# Design review: a nanobody against Lactonifactor acylphosphatase

The binder covers one strand of the target, the short, charged helix before it, the loop after it and a few side chains on nearby strands. The target is acylphosphatase from Lactonifactor, and the binder is a 124-residue nanobody. Every structure and binding effect described here is predicted by computation, not measured.

Target sequence: MKIRQRLRIMESSNQKDLKIKLFFLADQMGLSGWIQHEAEGIVAAEIQGEEECLNLYLEQSMALYHISKERLICGPAKKGEAAREGLKIG

Starting binder: QVQLVESGGGLVQPGGSLRLSCAASGFTISSYPMGWFRQDPGKEREFVAALGRGTDIAAYADSVKGRFTISRDNAKNTLYLQMNNPKPEDTAVYYCARSNSGYISEDARDYDYWGQGTQVTVSS

Predicted structure:
């Protein structure tokens, strides 16, 4: 089932390239949506794809890039997908 | 027994202020993400604010940003919602909630313990 998930992630002081890392992994996994800096030290994203794939994306992002759960803010997951194609980085 | 008890609701005029409290028992409030939600009769609960476990990281609904502040007092094991400049659309029953997720969530389905609610009414 395809879902659309809004995320905000607080960057740690020694993790300045998090936006690019999150983009690369999402692209490798065939997910679509957008990833951008929202404010100083905050990476925001809305990622869409198959629910199982998105769950794996979150797990692997946290493990590979050492993102503790305390730094993650999850918006509600919505069924369906926006009519956008591909993955954007801002 | 995990228990959350809200207090501090009531009638407030637009432009005034009100502070809601949520006394927690049966757990240490700083060990869990905590949130405030609100609900009109017949509608789904709406996210207001949440505070991360063990941090001062907070999230707010766009409709309350700049007006409401979530905080906690670990010594009193109590969560707060400071409501400044309330508007008539802020009228609702306000609920305090605890999540087992480990992260801040704006989705009510990620919260497993809820208080009884406290009514806030903003006069027109």
């Amino acid at each position: 089932m395809k879902i659309r998930q809004r995320l905000r992630i607080m960057e740690s002081s020694n993790q300045k390239d998090l936006k690019i890392k999150l983009f690369f992994l999402a692209d490798q996994m065939g997910l679509s949506g957008w990833i951008q800096h929202e404010a100083e030290g905050i990476v925001a994203a809305e990622i869409q794809g198959e629910e199982e794939c998105l769950n794996l994306y979150l797990e692997q992002s946290m493990a590979l890039y050492h993102i503790s759960k305390e730094r993650l803010i999850c918006g509600p997951a919505k069924k369906g997908e926006a009519a956008r194609e591909g993955l954007k980085i801002g | 027994q995990v228990q959350l008890v809200e207090s501090g609701g009531g009638l407030v005029q637009p432009g005034g202020s009100l502070r809601l409290s949520c006394a927690a028992s049966g757990f240490t409030i700083s060990s869990y993400p905590m949130g405030w939600f609100r609900q009109d009769p017949g509608k789904e609960r709406e996210f207001v604010a949440a505070l991360g476990r063990g941090t001062d990281i907070a999230a707010y609904a766009d409709s309350v940003k700049g007006r409401f502040t979530i905080s906690r007092d670990n010594a009193k094991n109590t969560l707060y919602l400071q409501m400044n400049n309330p508007k008539p659309e802020d009228t609702a029953v306000y609920y305090c909630a605890r999540s087992n997720s480990g992260y801040i969530s704006e989705d009510a389905r990620d919260y497993d313990y809820w208080g009884q609610g406290t009514q806030v009414t903003v006069s027109s």

Numbering is sequential along each chain and follows no antibody scheme. In the starting model, the binder's CDR3 loop runs along the target strand, with Ile104 and Glu106 hydrogen-bonding backbone to backbone with the target's Leu72 and Cys74. The CDR2 loop covers the target's Met10, Glu70 and Ile73.

Each candidate is built on the incumbent, the best design so far, and compared with it. All swaps are in the binder.

## CDR3 along the strand, and the loops beside it

With Arg109 changed to Leu, the binder is predicted to engage the target far less readily. This CDR3 arginine only grazes the target's Ala77, yet the candidate has no reliable docked position. So faint a contact does not explain the loss.

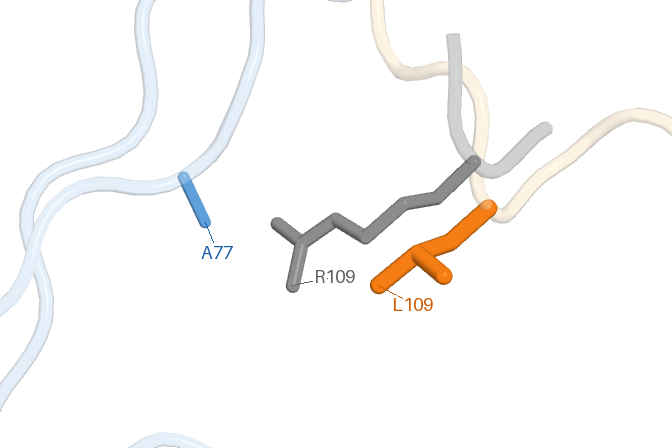
Arg109 to Leu near the target's Ala77, with the old side chain gray, the new one orange and target residues blue, as in all close-ups. The close-ups each come from a single predicted structure, whose polar contacts are dashed; the discussion ignores those that don't recur across predictions.

Ile29 to Leu in CDR1 and Ala58 to Pro in CDR2 send predicted binding sharply down. Neither original residue keeps contact with the target, but the complex becomes uncertain. Proline restricts the backbone and may distort CDR2, though its effect cannot be separated from the leucine's.

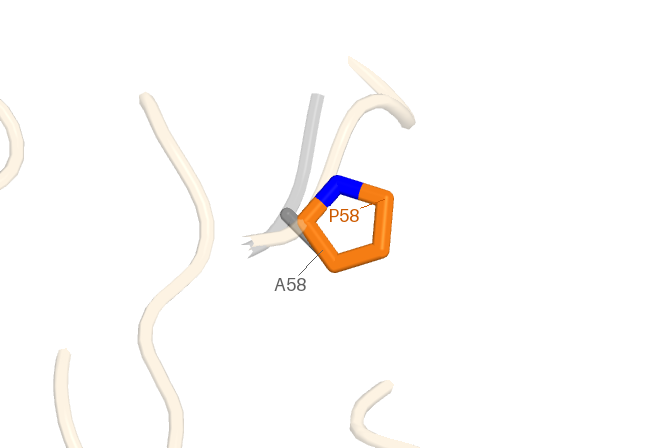
Ala58 to Pro, laid onto the earlier design's pose, with no target residue close enough to draw.

The computed effect of Ile57 to Val, Tyr103 to Trp and Ser105 to Thr is a large reduction in binding. In the incumbent, Ile57 rests on the target's Met10, Tyr103 lies against Lys69, Leu72 and Cys74, and Ser105 brushes Cys74. The candidate finds no convincing placement. Each swap is conservative, but together they may spoil a close fit.

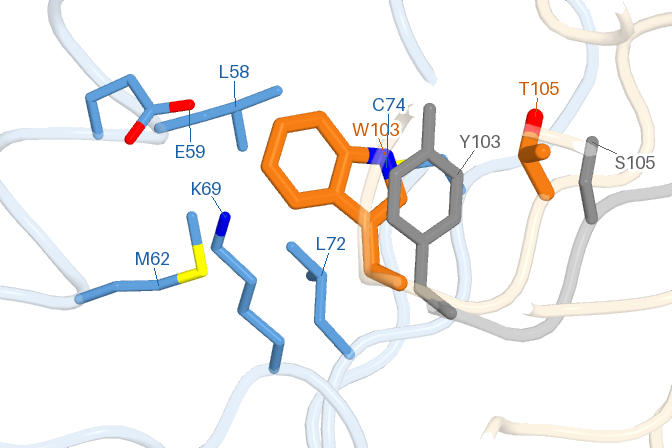
Tyr103 to Trp and Ser105 to Thr, with the target's Leu58, Glu59, Met62, Lys69, Leu72 and Cys74.

What Thr55 to Phe and Tyr103 to Ala do to modelled binding is cut it severely. Thr55 in CDR2 normally sits against the target's Glu70, and no dependable complex emerges after the swaps. Alanine removes the ring that covers Leu72 and Cys74, a plausible cause, although the bulky phenylalanine could contribute.

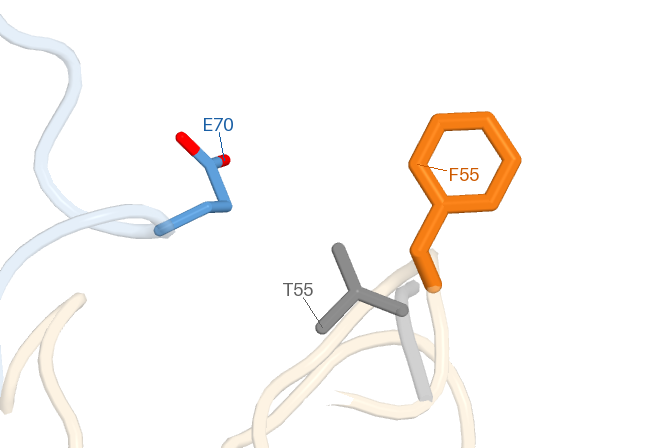
Thr55 to Phe beside the target's Glu70, laid onto the earlier design's pose.

The next candidate carries Asn100 to Ala, Ser105 to Val and Glu106 to Leu, and what follows is a predicted impairment. Its position on the target is unresolved. Asn100 and Ser105 offer little or no contact, whereas Glu106 forms a salt bridge with the target's Arg8 and lies against Gly75. Leucine cannot pair with arginine, which makes it the likeliest culprit.

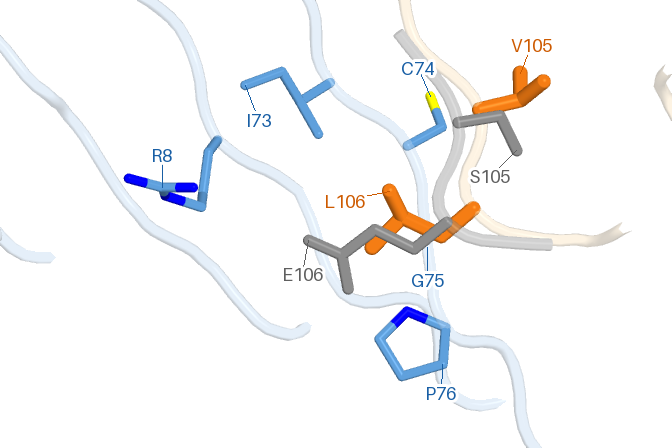
Glu106 to Leu and Ser105 to Val, with the target's Arg8, Ile73, Cys74, Gly75 and Pro76.

Given Thr55 to Tyr and Asp107 to Lys, the binder is expected to bind much less readily. The original residues meet the target's Glu70 and Pro76 respectively, and the candidate cannot be placed with confidence. Either the large ring or the charge reversal might be responsible.

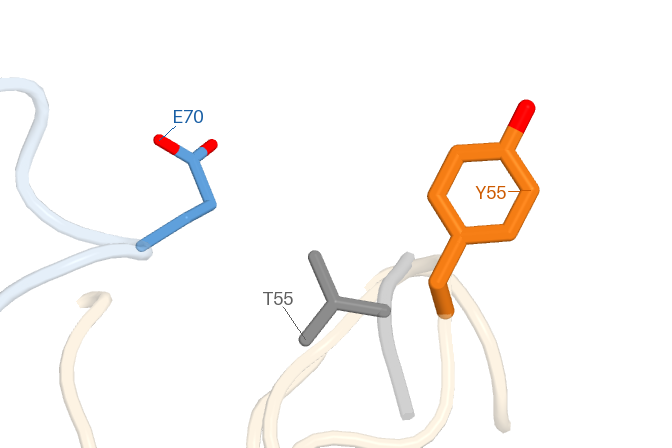
Thr55 to Tyr beside the target's Glu70, laid onto the earlier design's pose.

Tyr103 to Ala with Asp107 to Thr puts computed binding far below the incumbent's. Again the tyrosine ring is gone from the target's Lys69, Leu72 and Cys74, and again no settled complex appears. The repeat points toward position 103, but the second swap, beside Pro76, leaves that an inference.

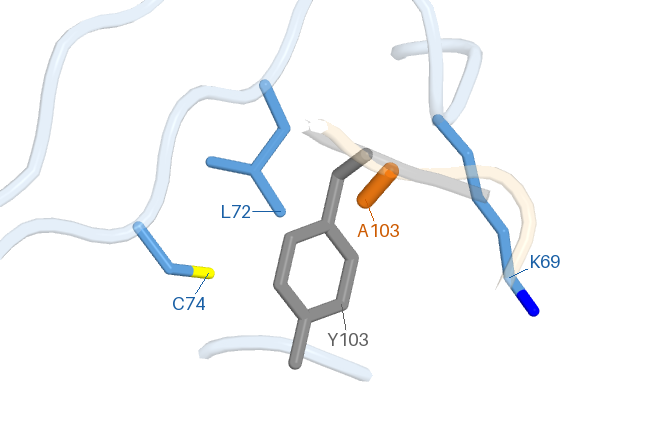
Tyr103 to Ala, with the target's Lys69, Leu72 and Cys74.

The predicted effect of Asp107 to Ile alone is a steep fall in binding. Aspartate leans on the target's Pro76, while the isoleucine version has no trustworthy docking. Although a hydrophobic residue might seem a natural partner for proline, this position may need a small polar side chain.

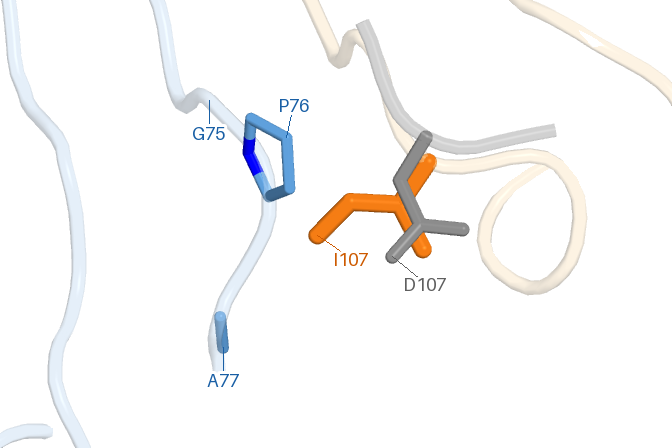
Asp107 to Ile, with the target's Gly75, Pro76 and Ala77.

What Gly102 to Met, Tyr103 to Lys and Asp107 to Glu do to predicted binding is weaken it greatly. Gly102 only skims the target's Lys69 and Glu70, and Asp107 meets Pro76. The candidate's placement is uncertain. Lysine at 103 would replace a flat ring with a positive charge near the target's Lys69, a poor match in principle, but no swap is isolated.

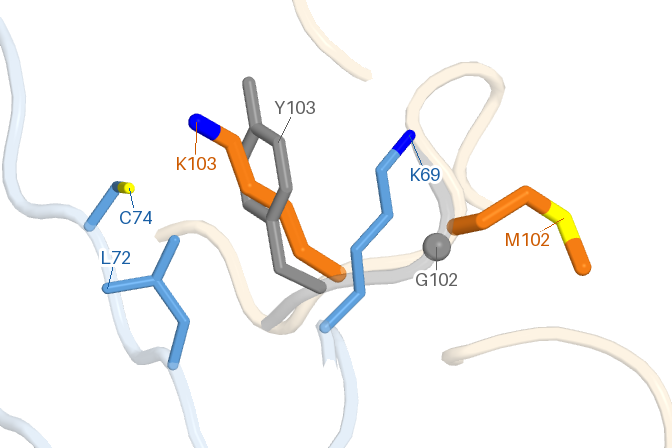
Tyr103 to Lys and Gly102 to Met, laid onto the earlier design's pose, with the target's Lys69, Leu72 and Cys74.

## CDR2 and CDR3 around the short helix

The binder takes Arg53 to Tyr and Ile57 to Tyr, with essentially no net effect on modelled binding. Tyr53 still lies against the target's Glu70 but gives up the salt bridge. Tyr57 keeps Met10 and also reaches Ile42 and Ile73. The wider hydrophobic contact may offset the lost charge pair. Neither swap is kept.

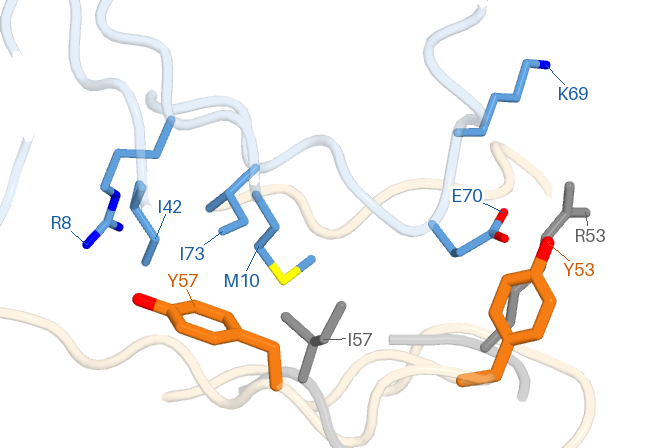
Ile57 to Tyr and Arg53 to Tyr, with the target's Arg8, Met10, Ile42, Lys69, Glu70 and Ile73.

With Ala59 to Pro and Tyr103 to Ser, the binder is predicted to bind far less readily. Ala59 in CDR2 normally nestles against the target's Ile73, and Tyr103 covers its neighbours Leu72 and Cys74. The swaps therefore disturb both faces of the strand, which may be why no credible complex forms.

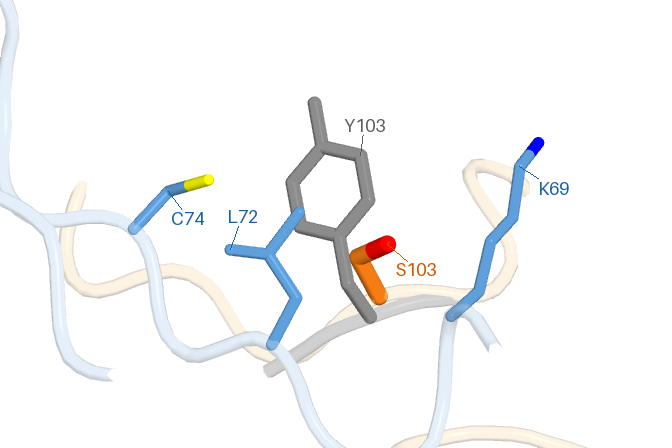
Tyr103 to Ser, laid onto the earlier design's pose, with the target's Lys69, Leu72 and Cys74.

Ser101 to Lys moves predicted binding up, and this candidate becomes the incumbent. Ser101 makes a backbone hydrogen bond with the target's Lys69, whereas Lys101 holds no lasting contact. The gain belongs to this one swap, but the contacts do not account for it.

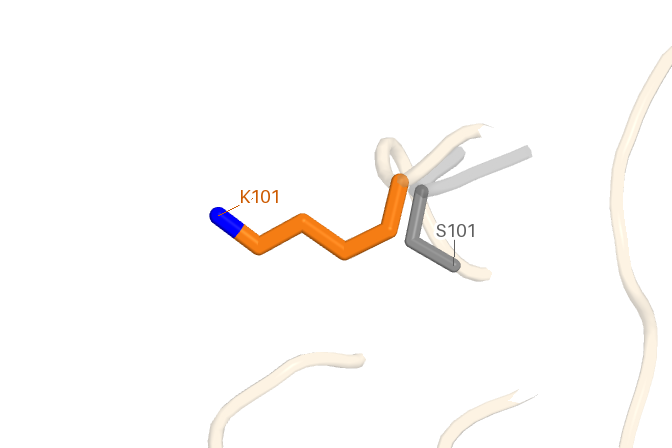
Ser101 to Lys, with no target residue close enough to draw.

The computed effect of Thr55 to Ile, Ile57 to Leu and Gly102 to Arg is improved binding, and all three are carried forward. Position 55 extends from the target's Glu70 to Met10 and Arg71 as well. Ile57 only brushes Glu70 in the Lys101 design, but Leu57 settles against Met10, Arg71 and Ile73. Arg102 turns glycine's faint contact with Lys69 and Glu70 into close packing and adds a salt bridge to Glu70. Both hydrophobic cover and charge pairing plausibly help, in unknown shares.

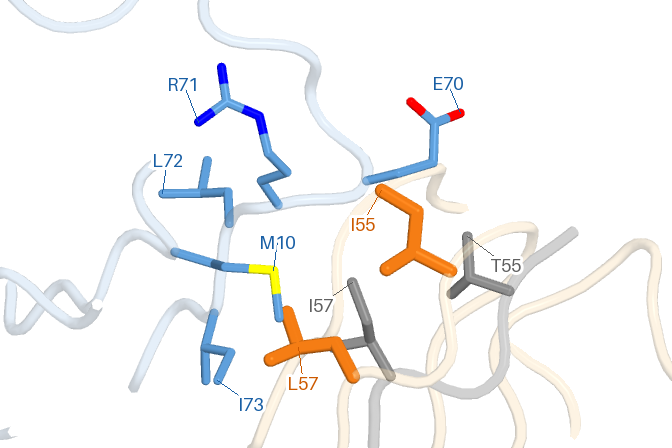
Ile57 to Leu and Thr55 to Ile, with the target's Met10, Glu70, Arg71, Leu72 and Ile73.

What Gly54 to Arg and Asp107 to Thr do to predicted binding is improve it, so both join the incumbent. Arg54 just reaches the target's Glu70, where glycine has no regular contact. Thr107 only grazes Gly75 and Pro76, a lighter touch than aspartate's. A more positive binder may suit Glu70, though these contacts explain little. Threonine is evidently acceptable here, which casts more suspicion on Ala103 in their earlier pairing.

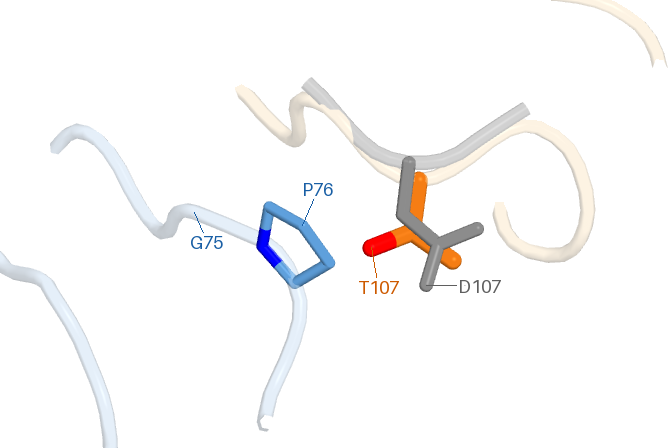
Asp107 to Thr, with the target's Gly75 and Pro76.

## The hydrophobic patch and the edges of the site

The binder is changed by Pro33 to Asn, Leu57 to Ile and Arg102 to Gly, and a large predicted impairment follows. Position 33 in CDR1 stays clear of the target, and Ile57 meets the same Met10, Arg71 and Ile73 as leucine. Gly102, however, gives up the salt bridge to the target's Glu70 and the close fit against Lys69. That is the most visible explanation, although the other swaps could matter.

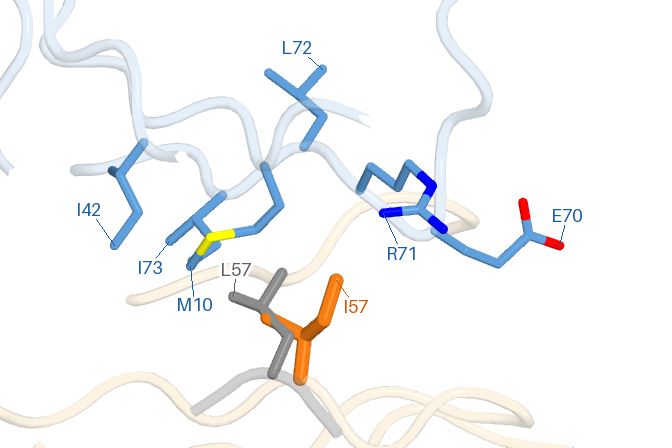
Leu57 to Ile, with the target's Met10, Ile42, Glu70, Arg71, Leu72 and Ile73.

With Leu57 to His alone, the binder is expected to engage the target much less readily. Histidine keeps the target's Met10 and Ile73 and gains a hydrogen bond to the backbone of Glu70, but loses Arg71. The binder's Glu106 also loses its contact with Ile73. The new bond apparently cannot repay the cost of a polar ring on this largely hydrophobic patch.

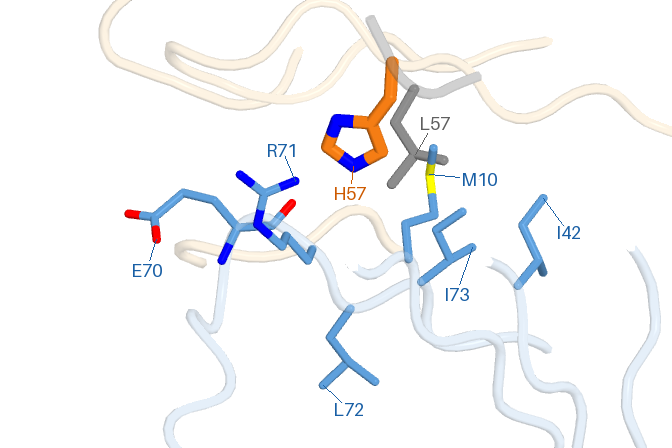
Leu57 to His, with the target's Met10, Ile42, Glu70, Arg71, Leu72 and Ile73.

Arg109 to Asn leaves computed binding about level, and the incumbent stays. Neither residue holds a contact with the target. Set beside the earlier leucine, this suggests that polarity matters more than charge at 109, though the two swaps are made on different designs.

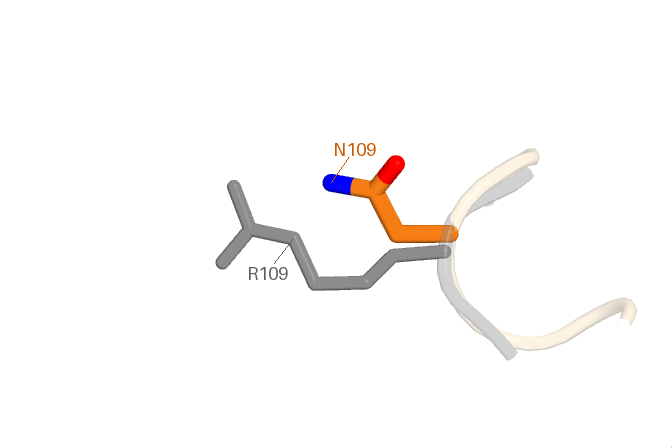
Arg109 to Asn, with no target residue close enough to draw.

The modelled effect of Leu57 to Val, Ala59 to Phe and Thr107 to Val is a large drop in binding, with no firm placement on the target. Valine may fall short of the target's Met10, Arg71 and Ile73, and phenylalanine may crowd Ile73 where alanine fits. Val107 also removes a polar group near Gly75 and Pro76. Any of these could be the cause.

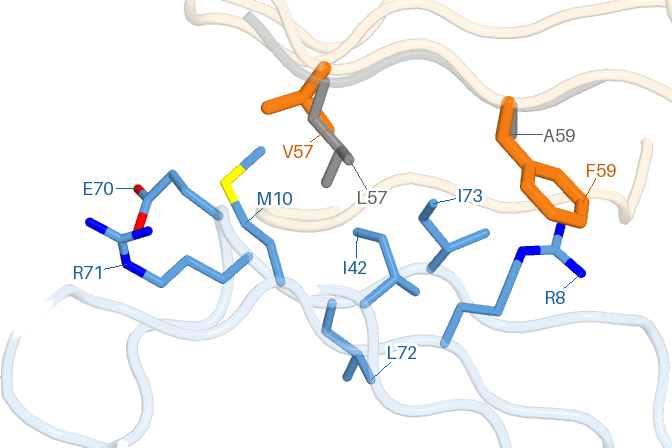
Leu57 to Val and Ala59 to Phe, laid onto the earlier design's pose, with the target's Arg8, Met10, Ile42, Glu70, Arg71, Leu72 and Ile73.

## The whole interface

The best design carries Gly54 to Arg, Thr55 to Ile, Ile57 to Leu, Ser101 to Lys, Gly102 to Arg and Asp107 to Thr. It is predicted to bind far better than the starting nanobody, with moderate confidence in the modelled interface.

Final binder: QVQLVESGGGLVQPGGSLRLSCAASGFTISSYPMGWFRQDPGKEREFVAALGRRIDLAAYADSVKGRFTISRDNAKNTLYLQMNNPKPEDTAVYYCARSNKRYISETARDYDYWGQGTQVTVSS

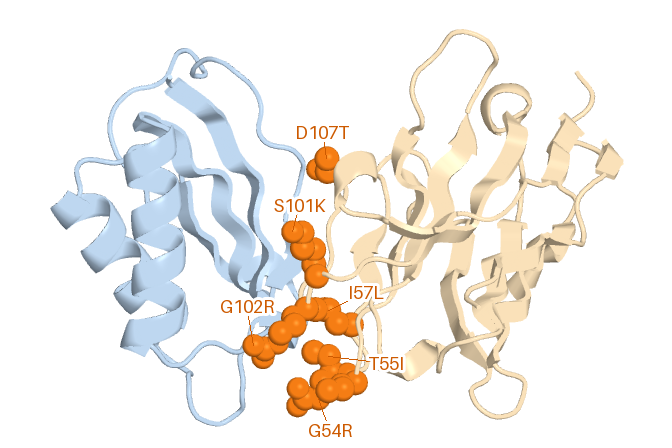
The final complex, with the target pale blue, the binder pale orange and side chains that differ from the start as orange spheres.

The predictions favor a binder that pairs its CDR3 backbone with the target's Leu72 and Cys74 through Ile104 and Glu106. They favor keeping Glu106 opposite the target's Arg8 and Tyr103 over Leu72 and Cys74. Every candidate replacing either residue loses ground, though always in company with other swaps.

At the helix, they favor positive side chains around the target's Glu70, with the binder's Arg53 and Arg102 forming salt bridges and Ile55 lying against Glu70 and Arg71. The target's Met10 and Ile73 call for hydrophobic cover from Leu57, with a small Ala59 alongside. Away from these close contacts, the predictions favor Lys101 and polar residues at 107 and 109.

The clearest swaps to avoid are histidine at 57, isoleucine at 107 and leucine at 109, each predicted to do serious harm on its own. Aromatic rings at 55, valine at 57, proline at 58 or 59 and phenylalanine at 59 also look unfavorable, but only on the evidence of combined swaps.